The target is the CRISPR-associated endoribonuclease Cas2 from the Asgard group.

Target sequence: MKQIIVYDISNDRLRERVCHTVQDYGFKRLQYSVYKGSRSRNTLEALSIEIQDILGDEEADVRFYLICDKCLEKTMVVSKKGIDDISEVMFPCRAS

Starting antibody Fv, with heavy and light chains each numbered sequentially: VH: EVQLVESGGGLVQPGRSLTLSCGASGFTFSDYGMHWVRQAPGKGLEWVSGIDSEGEDKGYADSVKGRFIISRDNAKNSLYLHMRSLTAEDTALYYCAKGSEPGTFDVDILDYWGQGTLVTVSS VL: QSVLTQPPSVSAAPGQKVAISCSGSTSNIGRLYVSWYQQFPGTAPKLLLYDNNKRPSGIPDRFSGSKSGTSATLGITGLQTGDEAVYFCSTEDHRLQLDLFGGGTKLTVL

Every structure and binding outcome we discuss comes from prediction, and none from measurement.

## Variant 1: light position 92

Light Glu92→Tyr, in CDR-L3, likely disfavors complex formation, and strongly. The glutamate hydrogen-bonds to target Ser40 and Thr43, whereas with tyrosine the antibody cannot be placed on the target with any certainty. A carboxylate suits a pair of hydroxyls, and a bulky, neutral ring is probably a poor stand-in. We keep the starting design.

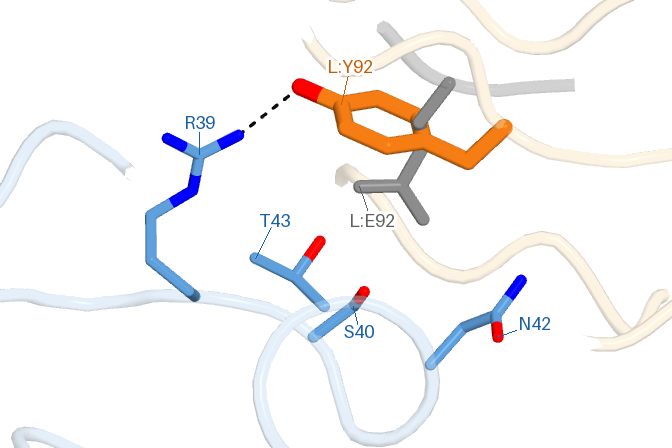
Light Glu92→Tyr near target Ser40 and Thr43, with the old side chain in gray, the new one in orange and target residues in blue. Here and below, any dashes link polar atoms that lie close in one sampled model; some don't hold up in repeat predictions, and the text doesn't count them.

## Variant 2: light position 33

Light Tyr33→Ile, placed in the running best, shifts predicted binding sharply for the worse. This CDR-L1 tyrosine lies against target Asn42, bonds to it through its backbone, and hydrogen-bonds to target Glu45. With isoleucine, no reliable binding arrangement emerges. A short, branched hydrocarbon has nothing to offer Glu45, which may be the problem. Tyrosine stays.

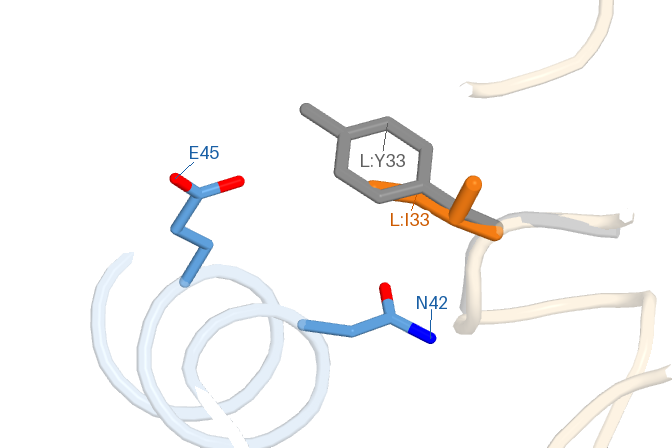
Light Tyr33→Ile beside target Asn42 and Glu45.

## Variant 3: heavy positions 105 and 107

Under heavy Phe105→Trp and Val107→Thr, both in CDR-H3, predicted affinity goes up. Neither ring at 105 holds a consistent target contact, and residue 107 only grazes target Ser40, before and after.

The changes are in the neighbors. Heavy Asp106 settles against target Arg39 and trades its backbone-to-backbone bond with Ser40 for another hydrogen bond to that backbone. Light Glu92 comes to rest on target Asn42, while heavy Asp108 stops doing so. The loop may be sitting differently, but we cannot credit either substitution alone. Both enter the running best.

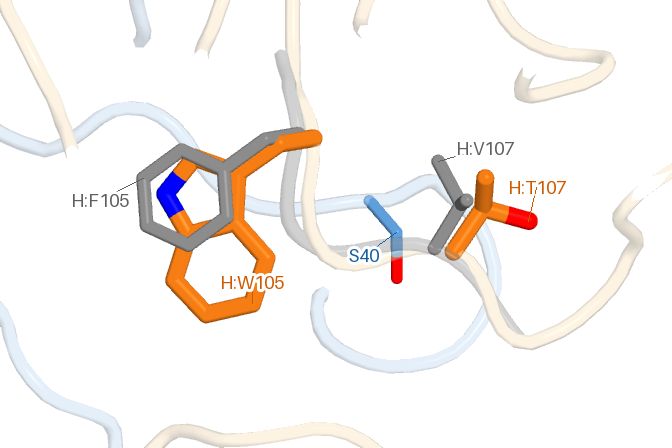
Heavy Phe105→Trp and Val107→Thr, with target Ser40.

## Variant 4: heavy 104 and light 92

Should the binder carry heavy Thr104→Ile and light Glu92→Leu, its affinity is expected to fall steeply. Thr104, in CDR-H3, hydrogen-bonds to the backbone of target Ser38 and leans on Arg39 and Ser40, while Glu92 bonds to target Ser40 and Thr43. With both replaced, the predicted complex is too uncertain to read. Each substitution puts hydrocarbon where a polar group was working, so either could be responsible. We take neither.

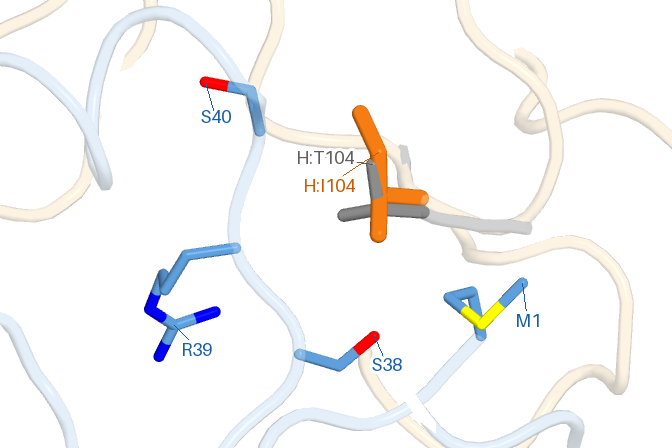
Heavy Thr104→Ile near target Ser38, Arg39 and Ser40.

## Variant 5: heavy position 102

In this model, heavy Pro102→Glu appears to leave the binder better at binding the target. Yet both residues merely brush target Met1.

Elsewhere, the backbones of light Asp93 and His94 gain hydrogen bonds to target Arg39, and light Gln97 gains one to the backbone of target Ser38. Heavy Thr104 loses its Ser38 bond and its Arg39 contact, and heavy Asp108 loses its bond to target Asn42. Removing proline's rigid ring may let CDR-H3 relax and CDR-L3 engage more closely, though that is an inference. Glu102 is carried forward.

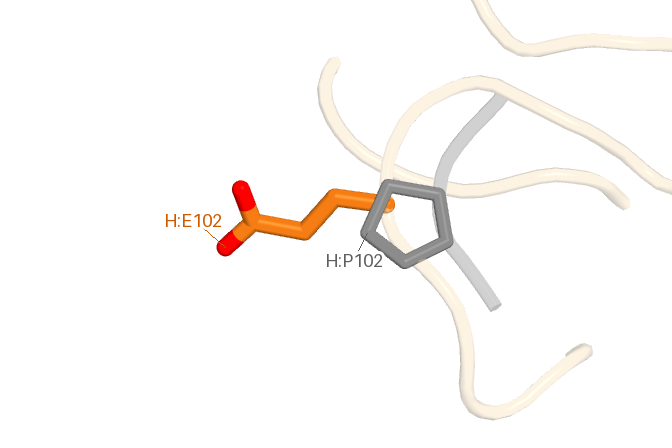
Heavy Pro102→Glu, with no target residue near enough to draw.

## Variant 6: heavy position 52

Heavy Asp52→Phe, in CDR-H2, likely favors complex formation. The aspartate makes a salt bridge with target Lys2, but also sits near the like charge of target Asp69. Phenylalanine instead lies against target Ser38 and Arg39, and the antibody moves on the target.

Heavy Glu54 now touches target Cys68 and hydrogen-bonds to the backbones of Met1 and Asp69, while heavy Glu101 and Asp106 give up some contacts along target residues 39 to 41. Less repulsion and a broad nonpolar contact plausibly outweigh the lost salt bridge. Phe52 joins the running best.

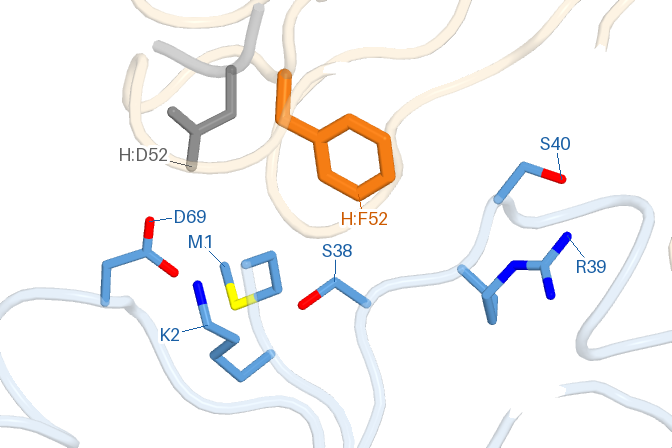
Heavy Asp52→Phe among target Lys2, Ser38, Arg39 and Asp69.

## Variant 7: light position 95

Light Arg95→His, introduced into the running best, shifts modelled binding unfavorably. This CDR-L3 arginine forms a salt bridge with target Asp24. Histidine, shorter and mostly uncharged, scarcely reaches that residue, and neighboring light His94 loses its bond to the Asp24 backbone. Reach and positive charge both seem useful here, so we keep arginine.

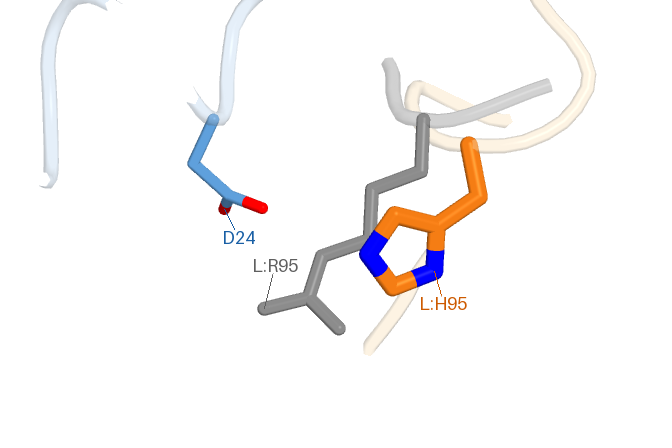
Light Arg95→His facing target Asp24.

## Variant 8: heavy 54 and light 51

Under heavy Glu54→Phe and light Asp51→Glu, computed affinity goes down. Phe54 makes no lasting target contact, giving up the glutamate's hold on target Met1, Cys68 and Asp69. Light residue 51, in CDR-L2, keeps its salt bridge to target Arg41.

Heavy Trp105 gains contact with target Ser40, but heavy Glu56 parts from target Lys2, light Leu32 from Ala46, and light Tyr33 loses its bond to Glu45. The contacts point toward position 54, although this pairing cannot isolate it. Both substitutions are dropped.

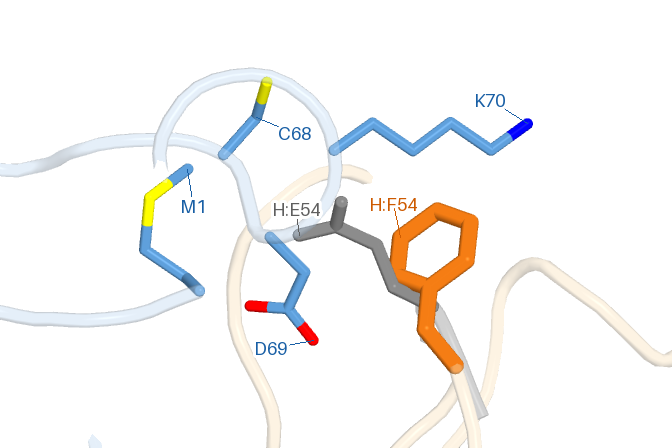
Heavy Glu54→Phe near target Met1, Cys68, Asp69 and Lys70.

## Variant 9: light position 33

Should the binder carry light Tyr33→Arg, its affinity is predicted to hold about steady. Arginine preserves the contacts with target Asn42 and turns the hydrogen bond to Glu45 into a salt bridge. In exchange, it loses the ring's snug fit against target Arg41 and Glu45 and puts positive charge near Arg41. Light Leu32 also slips off target Ala46, while heavy Glu56 meets target Asp69.

These effects may roughly cancel. Recalling isoleucine, we can infer that this position prefers a long side chain able to donate a hydrogen bond. The running best keeps tyrosine.

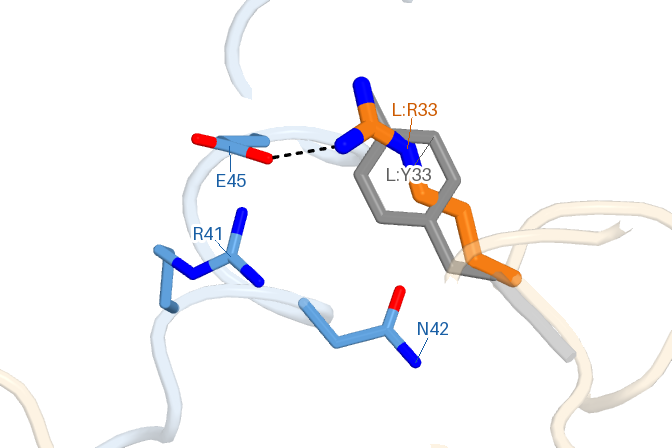
Light Tyr33→Arg beside target Arg41, Asn42 and Glu45.

## Variant 10: heavy position 57

In this model, heavy Asp57→Ala appears to make the antibody a poorer binder. The CDR-H2 aspartate forms a salt bridge with target Lys2 and both touches and hydrogen-bonds to Ser38. Alanine keeps only a faint contact with Ser38. Heavy Glu54 also loses its Met1 bond and its seat on target Cys68 and Asp69, a role heavy Glu56 partly takes over. Asp57 seems to earn its place despite the nearby negative charge of Asp69, and it stays.

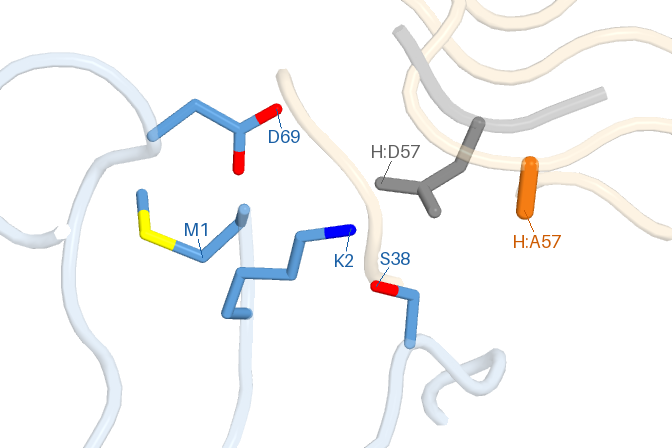
Heavy Asp57→Ala near target Lys2, Ser38 and Asp69.

## Variant 11: heavy position 56

Heavy Glu56→Asp likely disfavors complex formation. The glutamate reaches target Lys2 for a salt bridge, while lying near target Asp69 and Glu73. Aspartate, one methylene shorter, loses the bridge but remains near Asp69, and heavy Glu54 comes away from target Cys68. The shorter acid apparently keeps some repulsion without the attraction. We keep Glu56.

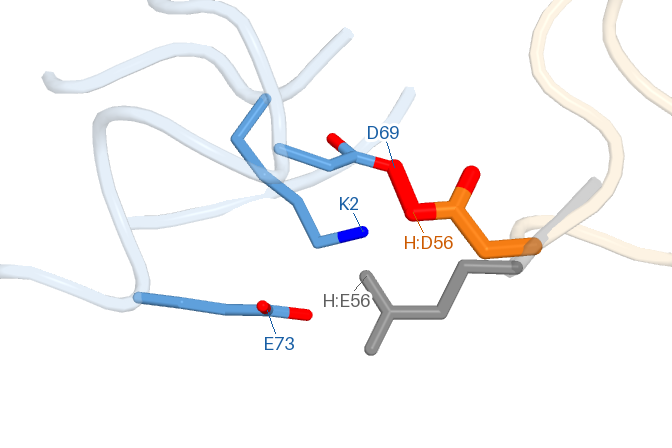
Heavy Glu56→Asp with target Lys2, Asp69 and Glu73.

## Variant 12: light position 92

Light Glu92→Tyr, now placed in the current running best, shifts predicted binding heavily for the worse. By this stage the glutamate has a salt bridge with target Arg39 as well as its bonds to Ser40 and Thr43. Tyrosine again leaves no trustworthy picture of the complex. The gains made elsewhere do not seem to reduce the need for this carboxylate, which stays.

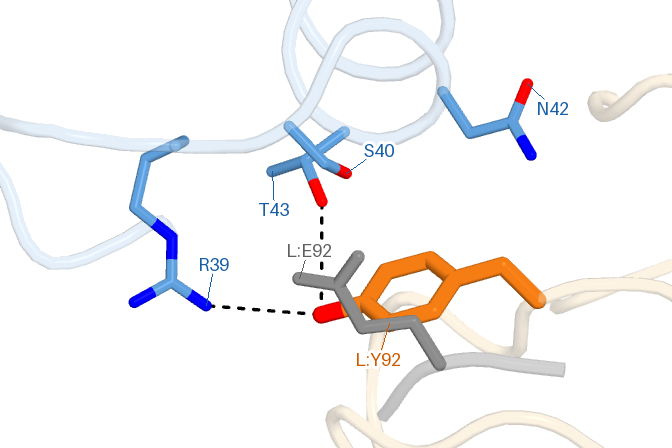
Light Glu92→Tyr among target Arg39, Ser40, Asn42 and Thr43.

## Variant 13: heavy position 52

Under heavy Phe52→His, predicted affinity goes far down. Histidine touches and hydrogen-bonds to target Ser38, but loses Arg39, and the antibody repositions. Heavy Glu101 regains its contacts with target Ser40 and the Arg41 backbone, and heavy Glu56 rests on target Lys2. Heavy Glu54, however, loses the Met1, Cys68 and Asp69 contacts that arrived with phenylalanine.

So an aromatic ring alone is not enough. Taking aspartate, histidine and phenylalanine together, a larger nonpolar face appears to suit this spot best. Phe52 remains.

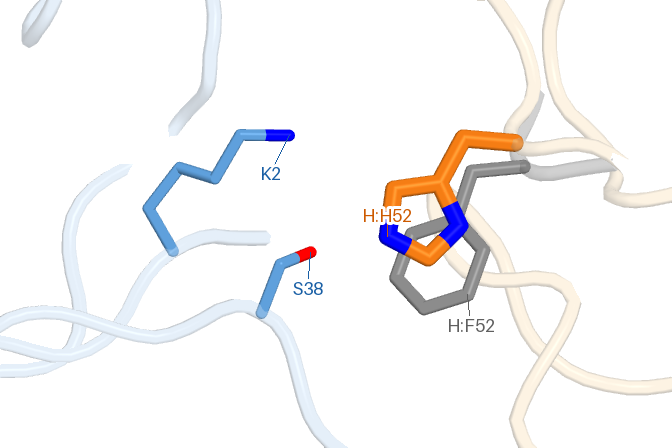
Heavy Phe52→His near target Lys2 and Ser38, with the old binder overlaid on the new pose.

## Variant 14: light position 98

Should the binder carry light Leu98→Gln, its affinity is expected to stay much the same. Neither side chain at this CDR-L3 position keeps a regular contact with the target, which probably explains why added polarity matters little. The running best is unchanged.

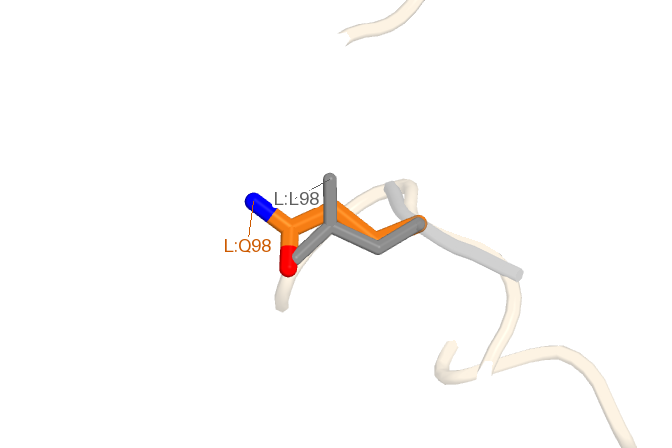
Light Leu98→Gln, with no target residue within drawing range.

## Variant 15: heavy 56 and light 92

In this model, heavy Glu56→Asp with light Glu92→Leu appears to leave the binder much worse at binding the target. The original residues engage target Lys2 and target Arg39, Ser40 and Thr43, respectively. Without them, no dependable complex is predicted. Asp56 alone gave a smaller setback and a readable interface, so Leu92 probably adds the further damage, as fits a side chain with neither charge nor hydrogen-bonding groups. Neither is kept.

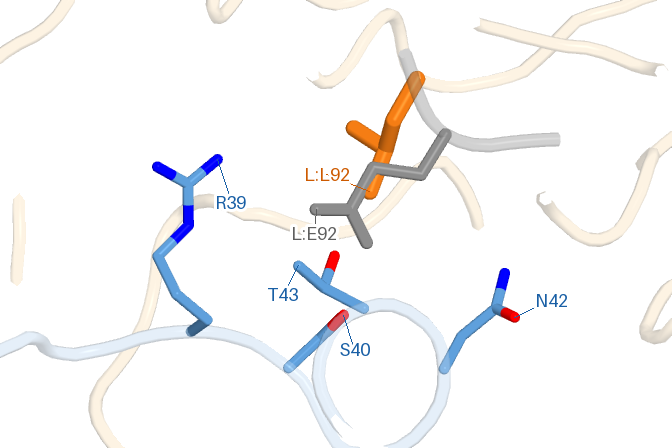
Light Glu92→Leu among target Arg39, Ser40, Asn42 and Thr43.

## Variant 16: heavy position 101

Heavy Glu101→Trp likely leaves complex formation about unaffected. The CDR-H3 glutamate lies against target Arg41 and forms a salt bridge with it, while tryptophan makes no persistent contact. The contacts don't explain why this loss costs so little. The running best keeps glutamate.

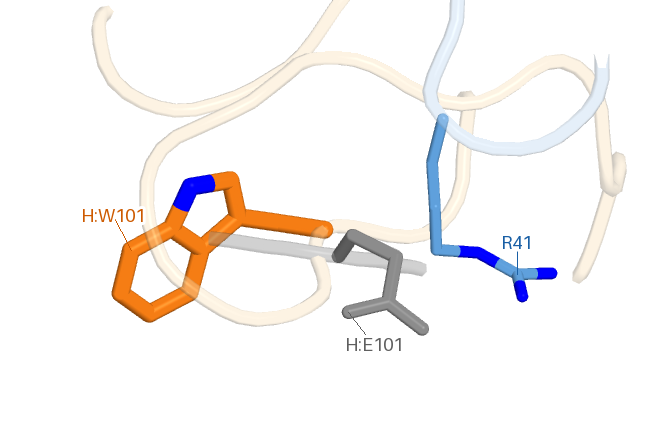
Heavy Glu101→Trp next to target Arg41.

## The design and its target

The best design overall comes from variant 6. It carries heavy Asp52→Phe, Pro102→Glu, Phe105→Trp and Val107→Thr, with the light chain unchanged. It is predicted to bind far better than the starting antibody, with moderate confidence in the interface.

Final sequence: VH: EVQLVESGGGLVQPGRSLTLSCGASGFTFSDYGMHWVRQAPGKGLEWVSGIFSEGEDKGYADSVKGRFIISRDNAKNSLYLHMRSLTAEDTALYYCAKGSEEGTWDTDILDYWGQGTLVTVSS VL: QSVLTQPPSVSAAPGQKVAISCSGSTSNIGRLYVSWYQQFPGTAPKLLLYDNNKRPSGIPDRFSGSKSGTSATLGITGLQTGDEAVYFCSTEDHRLQLDLFGGGTKLTVL

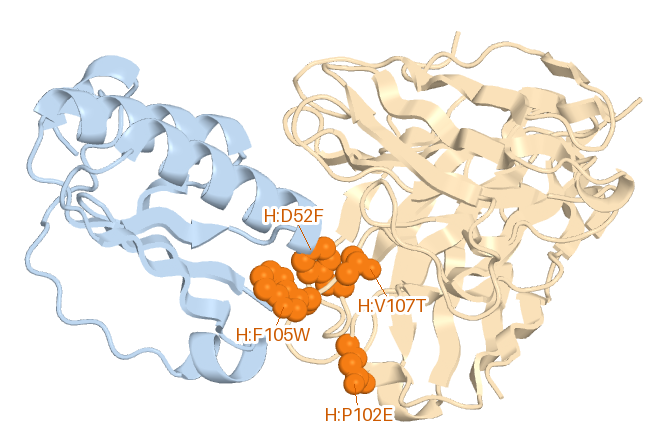
The whole final complex, with the target in pale blue, the binder in pale orange and side chains that differ from the start as orange spheres.

So what does this target want? The predictions favor a close fit along target residues 38 to 45. Light 92 wants glutamate, facing Arg39, Ser40 and Thr43. Light 33 wants a long hydrogen-bond donor toward Glu45, either tyrosine or arginine. Heavy 52 does best with phenylalanine against Ser38 and Arg39. In CDR-H3, the predictions favor glutamate over proline at 102, and the Trp105 and Thr107 pair, whose tryptophan ends up against target Arg41, Leu44 and Leu66.

Around that stretch, they favor charges with enough reach: heavy Glu56 and Asp57 for target Lys2, and light Arg95 for target Asp24. Heavy Glu54, bonded to the target backbone, also looks worth keeping, although it was only changed in a pair. Heavy 101 and light 98 each tolerate the one replacement tried.

The predictions argue against tyrosine or leucine at light 92, isoleucine at light 33, histidine at heavy 52, and shortening the side chains that reach Lys2 and Asp24.